The starting design is a 69-residue minibinder that lays its first helix against a DUF3806 domain-containing protein from Corynebacterium.

Target: MSEFDQNIALGRELFGDTLDSYERSAQSLLESWDQDFSDAALTELDQILLRAYGLESDYADKVLGALGLPVPEEAEYVTMLLGQALVATGQWEWALVWAPPKIPGEITFTYCLARADHEQLLFPGSWVKMAVFGTAPEEPLDAAPGLAWALGSARDYL

Starting design: GMPIDFKTIEQARLFANVFLQRNKRLKLPDGTPVTDKSAVDLFEEWIEENLKDTTLARAVLAELREKYP

The binder's Leu14, Phe15, Val18 and Phe19 cover a hydrophobic patch formed by target Leu10, Trp98 and Ile107, with polar contacts around its rim. The binder's N-terminal loop reaches a second patch near target Leu96, while its second helix leans on the target loop containing Pro104. All structures and effects on binding described here come from computer prediction, not from measurement. Each mutant is compared with its parent, the best design so far, and mutated residues always belong to the binder.

The first mutant changes phenylalanine 15 to isoleucine and leucine 26 to alanine. The phenylalanine rests on target Leu10 and Ile107, the leucine on target Pro101 and Pro104. Predicted binding is reduced, and the binder cannot be placed reliably. Both mutations remove hydrophobic surface, so either could be responsible.

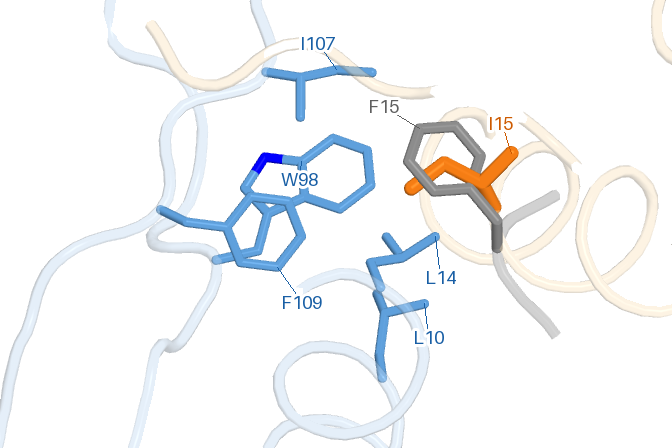
Phenylalanine 15 (gray) to isoleucine (orange), with target residues including Leu10, Trp98 and Ile107 in blue. Here and below, any dashes link polar atoms that lie close in one sampled model; some don't hold up in repeat predictions, and the text doesn't count them.

Asparagine 23 to phenylalanine comes with leucine 42 to lysine. Asn23 hydrogen-bonds to the backbone of target Gly105, and Leu42 lies against target Pro104. The pair is predicted to be very harmful. No dependable model of the complex emerges, but a ring cannot replace the amide's bond, and a charge probably suits the proline surface poorly.

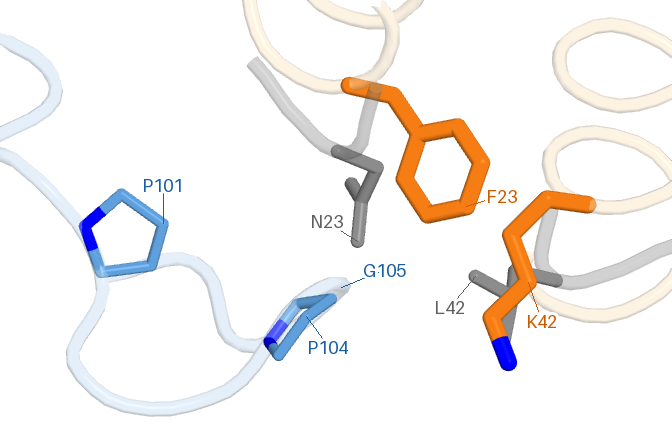
Asparagine 23 to phenylalanine and leucine 42 to lysine, near target Pro101, Pro104 and Gly105.

Next are glutamine 11 to asparagine and phenylalanine 19 to serine. Gln11 bonds to the backbone of target Glu13 and touches target Leu14, while Phe19 covers target Trp98, Gly105 and Ile107. This mutant is expected to be a weaker binder. Its placement is uncertain, though losing a large ring from the patch is a plausible cause.

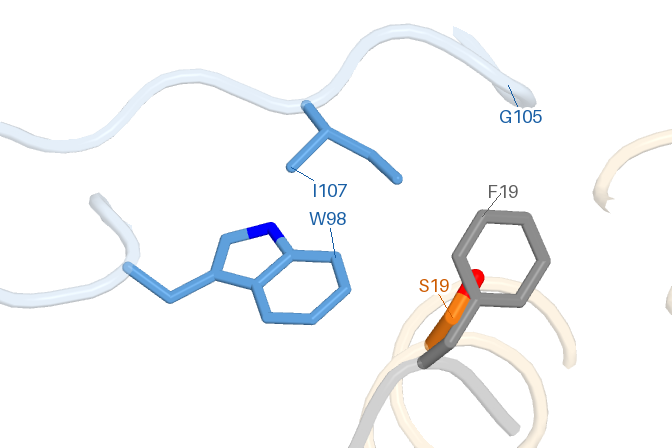
Phenylalanine 19 to serine, beside target Trp98, Gly105 and Ile107.

Phenylalanine 15 to tyrosine adds a hydroxyl to the ring that meets target Leu10 and Ile107. The result is inferior by the score. The tyrosine keeps target Ile107 but leaves Leu10 for the target's Leu14 and Phe109, suggesting that the polar tip is accommodated only by shifting the ring.

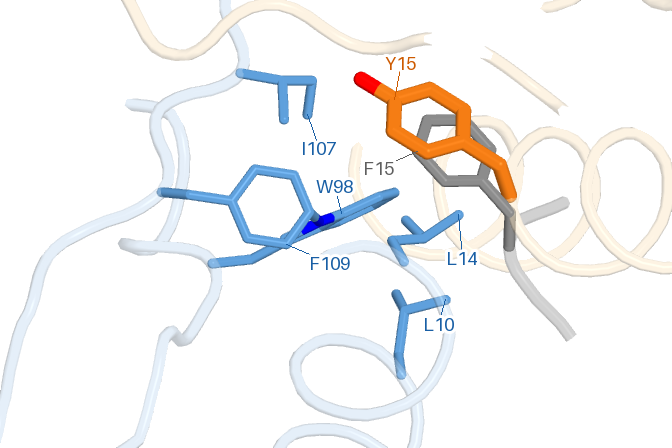
Phenylalanine 15 to tyrosine, among target Leu10, Leu14, Ile107 and Phe109.

Glutamine 11 to lysine and phenylalanine 15 to leucine alter the contacts with target Glu13 and with target Leu10 and Ile107, respectively. Predicted binding is greatly reduced, and the binding mode becomes unclear. Leucine may fill the ring's space poorly, but the lysine could share the blame.

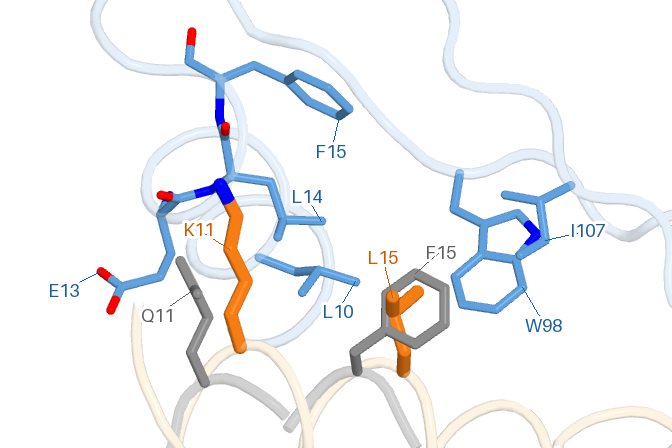
Phenylalanine 15 to leucine and glutamine 11 to lysine, superimposed on the parent's pose near target Leu10, Glu13 and Ile107.

Methionine 2 to phenylalanine is paired with leucine 28 to phenylalanine. Met2 sits on the target's Phe15, Leu96 and Tyr111, whereas Leu28 only grazes target Pro104. The pair is predicted to be helpful, and this mutant becomes the parent. Phe2 keeps the methionine's partners and adds target Phe109, while Phe28 settles on Pro104. Rings pack well against both aromatics and prolines, so either may contribute.

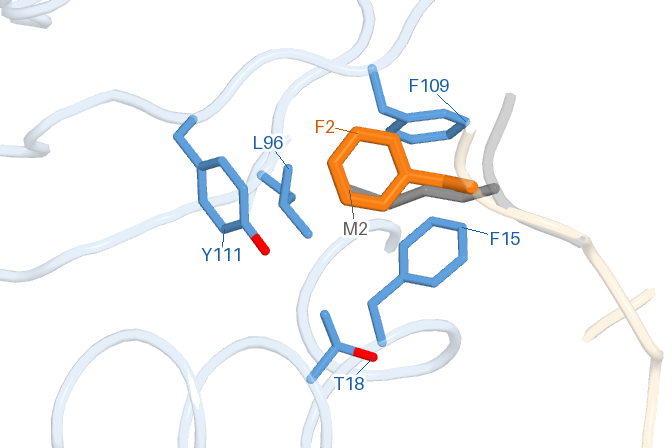
Methionine 2 to phenylalanine, with target Phe15, Leu96, Phe109 and Tyr111.

Phenylalanine 2 to aspartate puts a carboxylate in place of the ring in that largely aromatic cluster. A weaker binder is expected. Asp2 hydrogen-bonds to target Thr18, which apparently does not repay the lost hydrophobic packing.

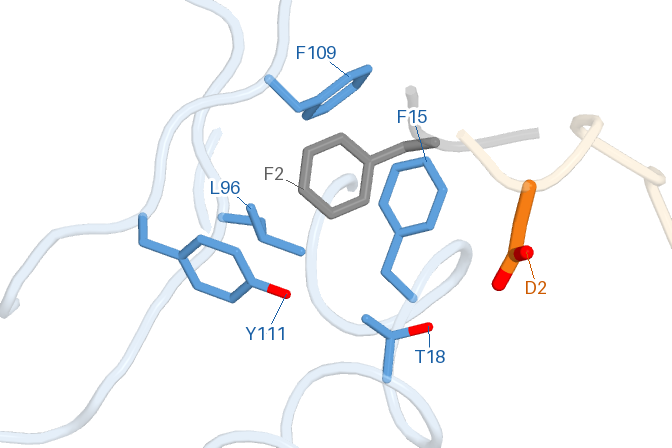
Phenylalanine 2 to aspartate, with target Phe15, Thr18, Leu96 and Tyr111.

Glutamine 11 to asparagine now accompanies tryptophan 46 to tyrosine. In this parent Gln11 bonds to both the backbone and side chain of target Glu13, and Trp46 touches target Ile107. The combination is predicted to be harmful. Tyr46 still meets Ile107, but Asn11 scarcely reaches Glu13, making the shorter amide the likelier cause.

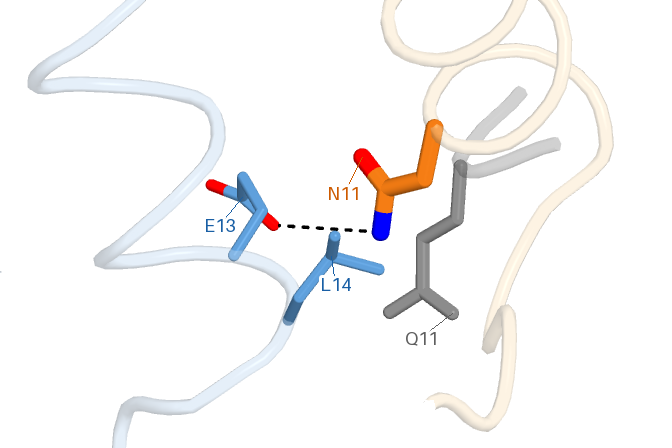
Glutamine 11 to asparagine, beside target Glu13 and Leu14.

Phenylalanine 2 to isoleucine and glutamine 21 to threonine change the ring in the aromatic cluster and an amide bonded to target Gln6. Predicted binding is reduced. Ile2 misses target Phe109, Thr21 has no lasting partner, and binder Phe15 slips off target Leu10. These losses seem to outweigh gains elsewhere, including a salt bridge from binder Lys7 to target Asp17.

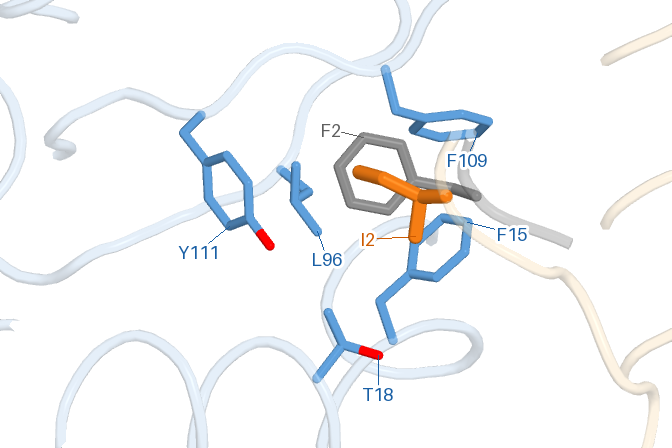
Phenylalanine 2 to isoleucine, with target Phe15, Leu96, Phe109 and Tyr111.

Another mutant combines glutamine 11 to asparagine with arginine 25 to lysine. The glutamine bonds to target Glu13, and the arginine forms a salt bridge with target Glu3. By the score, it is inferior. Both replacements only brush their partners, which suggests that similar chemistry is not enough without the same reach.

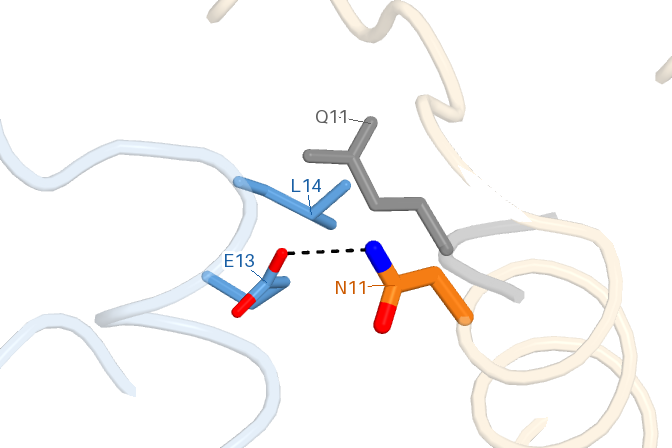
Glutamine 11 to asparagine, with target Glu13 and Leu14.

Asparagine 23 to serine, made alone, changes the side chain bonded to the backbone of target Gly105. The mutation is predicted to be harmful. Serine loses the bond, probably because it is too short, and new packing by binder Phe19 and Leu26 does not compensate.

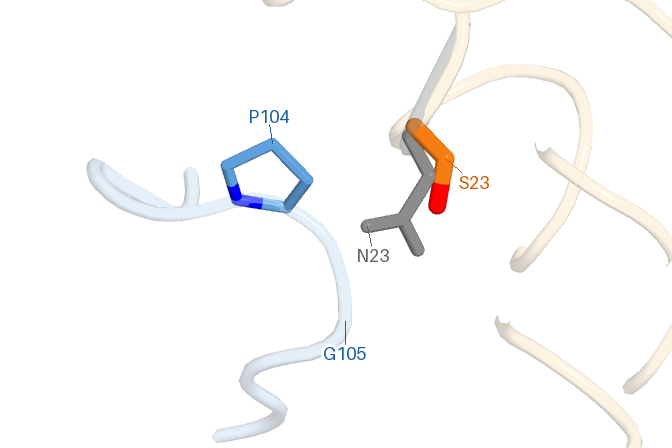
Asparagine 23 to serine, near target Pro104 and Gly105.

Leucine 26 to glutamine comes with lysine 37 to leucine. Leu26 spans target Pro101 and Pro104, while Lys37 makes no consistent contact with the target. Predicted binding is improved, and both mutations are carried forward. Gln26 retains Pro101, Leu37 stays off the interface, and binder Gln21 gains contact with target Glu3. These small shifts do not clearly explain the gain.

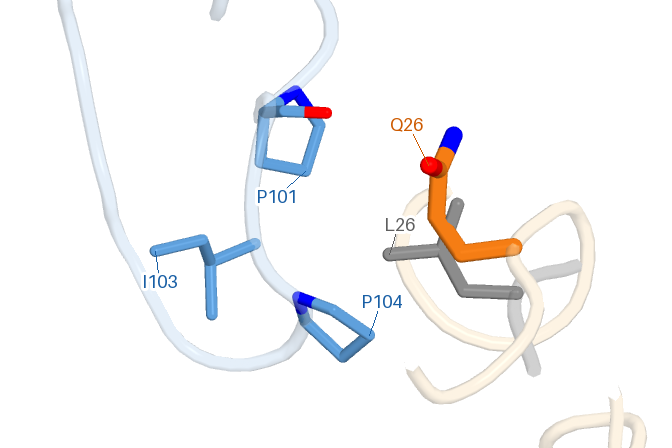
Leucine 26 to glutamine, beside target Pro101, Ile103 and Pro104.

Leucine 14 to tyrosine and phenylalanine 28 to tryptophan enlarge two side chains, the first lying on target Gln6, Ala9 and Leu10, the second on target Pro104. This mutant is expected to be a much weaker binder. Trp28 keeps its proline contact. Tyr14 bonds to the backbone of Gln6 but loses Ala9, and binder Val18 and Gln21 both let go of Gln6. The tyrosine may be wedging the helices apart, although its effect is not isolated.

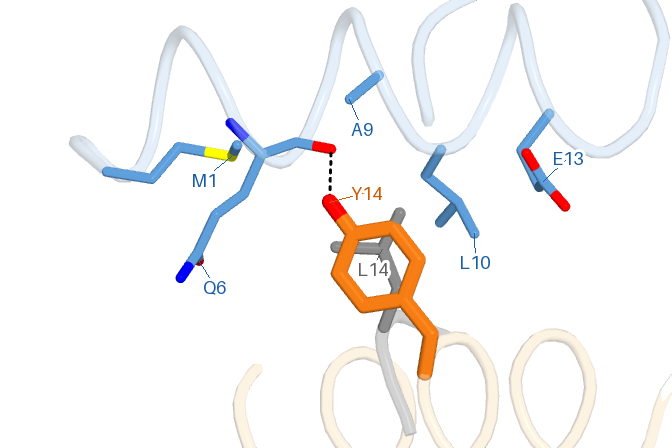
Leucine 14 to tyrosine, with target Gln6, Ala9 and Leu10.

Arginine 22 to glutamine removes a charge from a residue that rests on target Trp98 and no longer makes its original salt bridge with target Glu3. The mutant is superior by the score and becomes the parent. Gln22 stays on Trp98, while binder Gln11 picks up target Leu14 and Val18 picks up target Asn7. A smaller, neutral side chain may let the helix seat more closely.

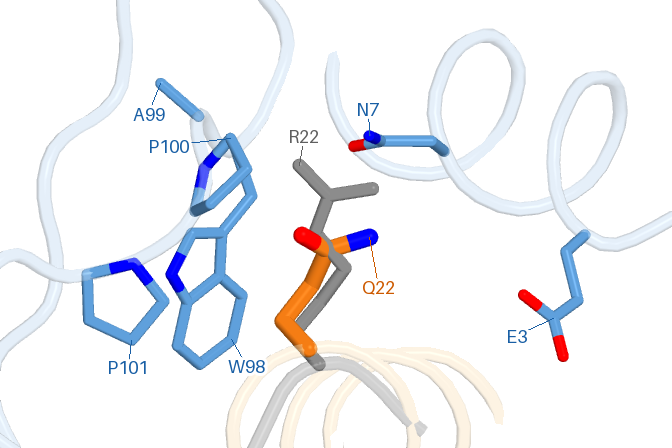
Arginine 22 to glutamine, near target Glu3, Asn7 and Trp98.

Phenylalanine 15 to threonine is joined by glutamine 22 to tyrosine. Both original residues touch target Trp98, and the phenylalanine also covers target Leu10 and Ile107. Predicted binding is sharply reduced. Tyr22 adds target Pro100 and Pro101, but Thr15 keeps only Trp98, probably leaving the central patch underfilled.

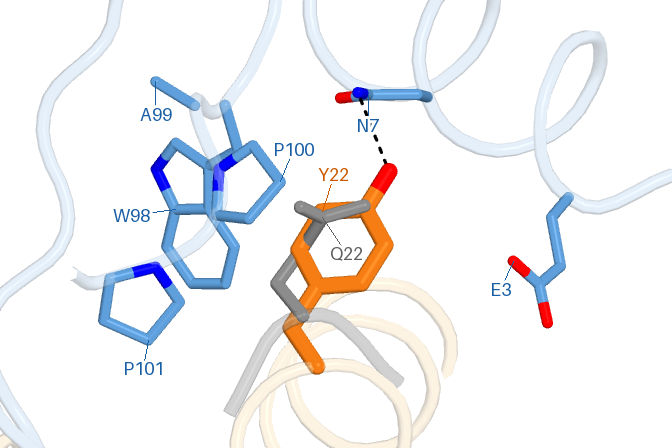
Glutamine 22 to tyrosine, with target Trp98, Pro100 and Pro101.

Proline 3 to leucine and valine 18 to leucine follow. Pro3 merely skims target Phe15, whereas Val18 nestles among target Gln6, Asn7, Leu10 and Trp98. Together they are predicted to be strongly harmful. Leu3 remains marginal, Leu18 loses Asn7, and binder Gln21 loses its bond to Gln6, although hydrogen bonds form elsewhere. Crowding at position 18 is plausible, as is a looser loop without proline.

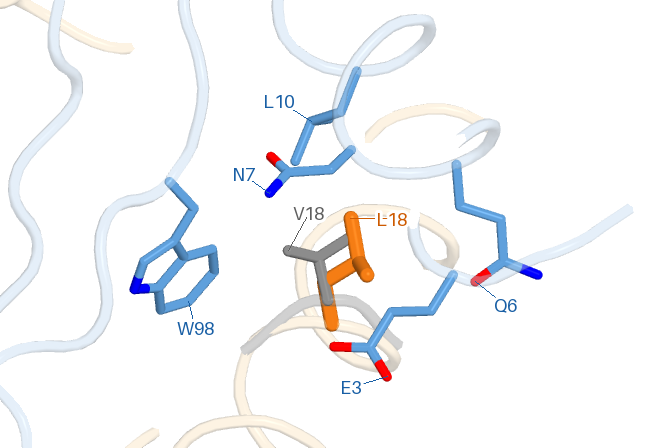
Valine 18 to leucine, among target Gln6, Asn7, Leu10 and Trp98.

Phenylalanine 15 to arginine and glutamine 21 to alanine replace the ring on the central patch and the amide contacting target Glu3 and Gln6. The mutant is far inferior by the score, with no trustworthy arrangement of the two chains. Burying a charge and deleting a hydrogen bond could both be costly.

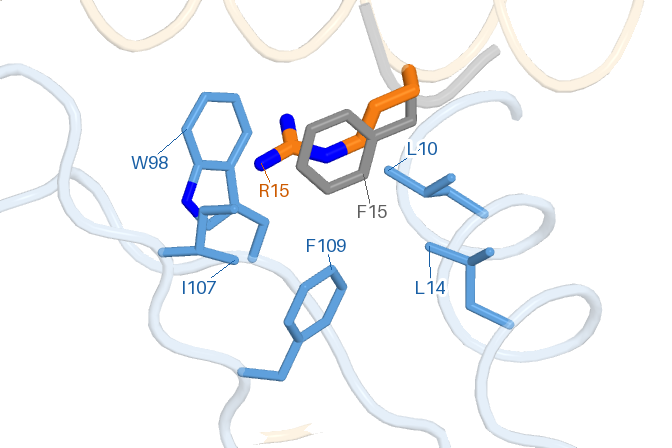
Phenylalanine 15 to arginine, with target Leu10, Trp98 and Ile107.

Phenylalanine 2 to methionine restores the starting residue in the aromatic cluster, and arginine 25 to glutamate reverses the charge paired with target Glu3. The result is expected to bind more weakly. Met2 lacks the ring's contacts with target Phe109 and Tyr111. Glu25, presumably repelled by Glu3, loses the salt bridge and just grazes target Pro100.

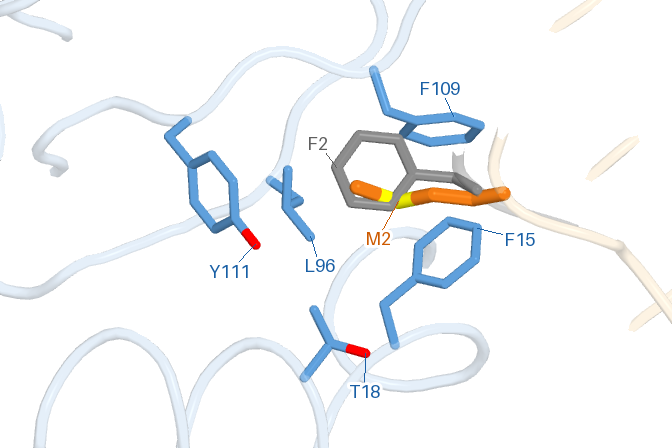
Phenylalanine 2 to methionine, with target Phe15, Leu96, Phe109 and Tyr111.

The best design therefore carries methionine 2 to phenylalanine, arginine 22 to glutamine, leucine 26 to glutamine, leucine 28 to phenylalanine and lysine 37 to leucine. Its predicted binding is greatly improved over the start, and its interface is modelled with confidence.

Final design: GFPIDFKTIEQARLFANVFLQQNKRQKFPDGTPVTDLSAVDLFEEWIEENLKDTTLARAVLAELREKYP

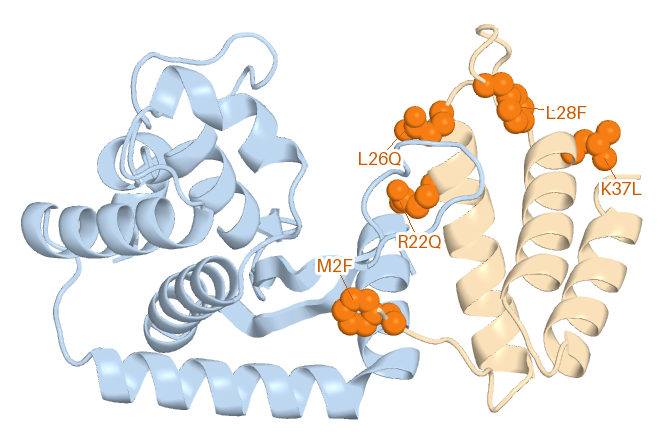
The final complex, with the target pale blue, the binder pale orange and side chains that differ from the start as orange spheres.

Against this target, the predictions favor a closely fitted hydrophobic helix face over Leu10, Trp98 and Ile107. On the binder, that means phenylalanine at 15, where even tyrosine is unfavorable, flanked by Leu14, Val18 and Phe19. Mutants that enlarge 14 or 18, or shrink 15 or 19, fare worse, though each carries a second mutation. Phenylalanine is also preferred at 2, where it reaches target Phe109, and is compatible with target Pro104 at 28.

At the rim, the predictions favor polar binder side chains long enough to reach their target partners: Gln11 to Glu13, Gln21 to Gln6, Asn23 to the Gly105 backbone and Arg25 to Glu3. Glutamine is preferred to arginine at 22, while Gln26, which in the final model bonds to the backbone of target Pro101, is supported only together with Leu37. The changes to avoid appear to be charges on the hydrophobic patches, shortened polar side chains at those four rim positions, and extra bulk where the binder and target helices meet.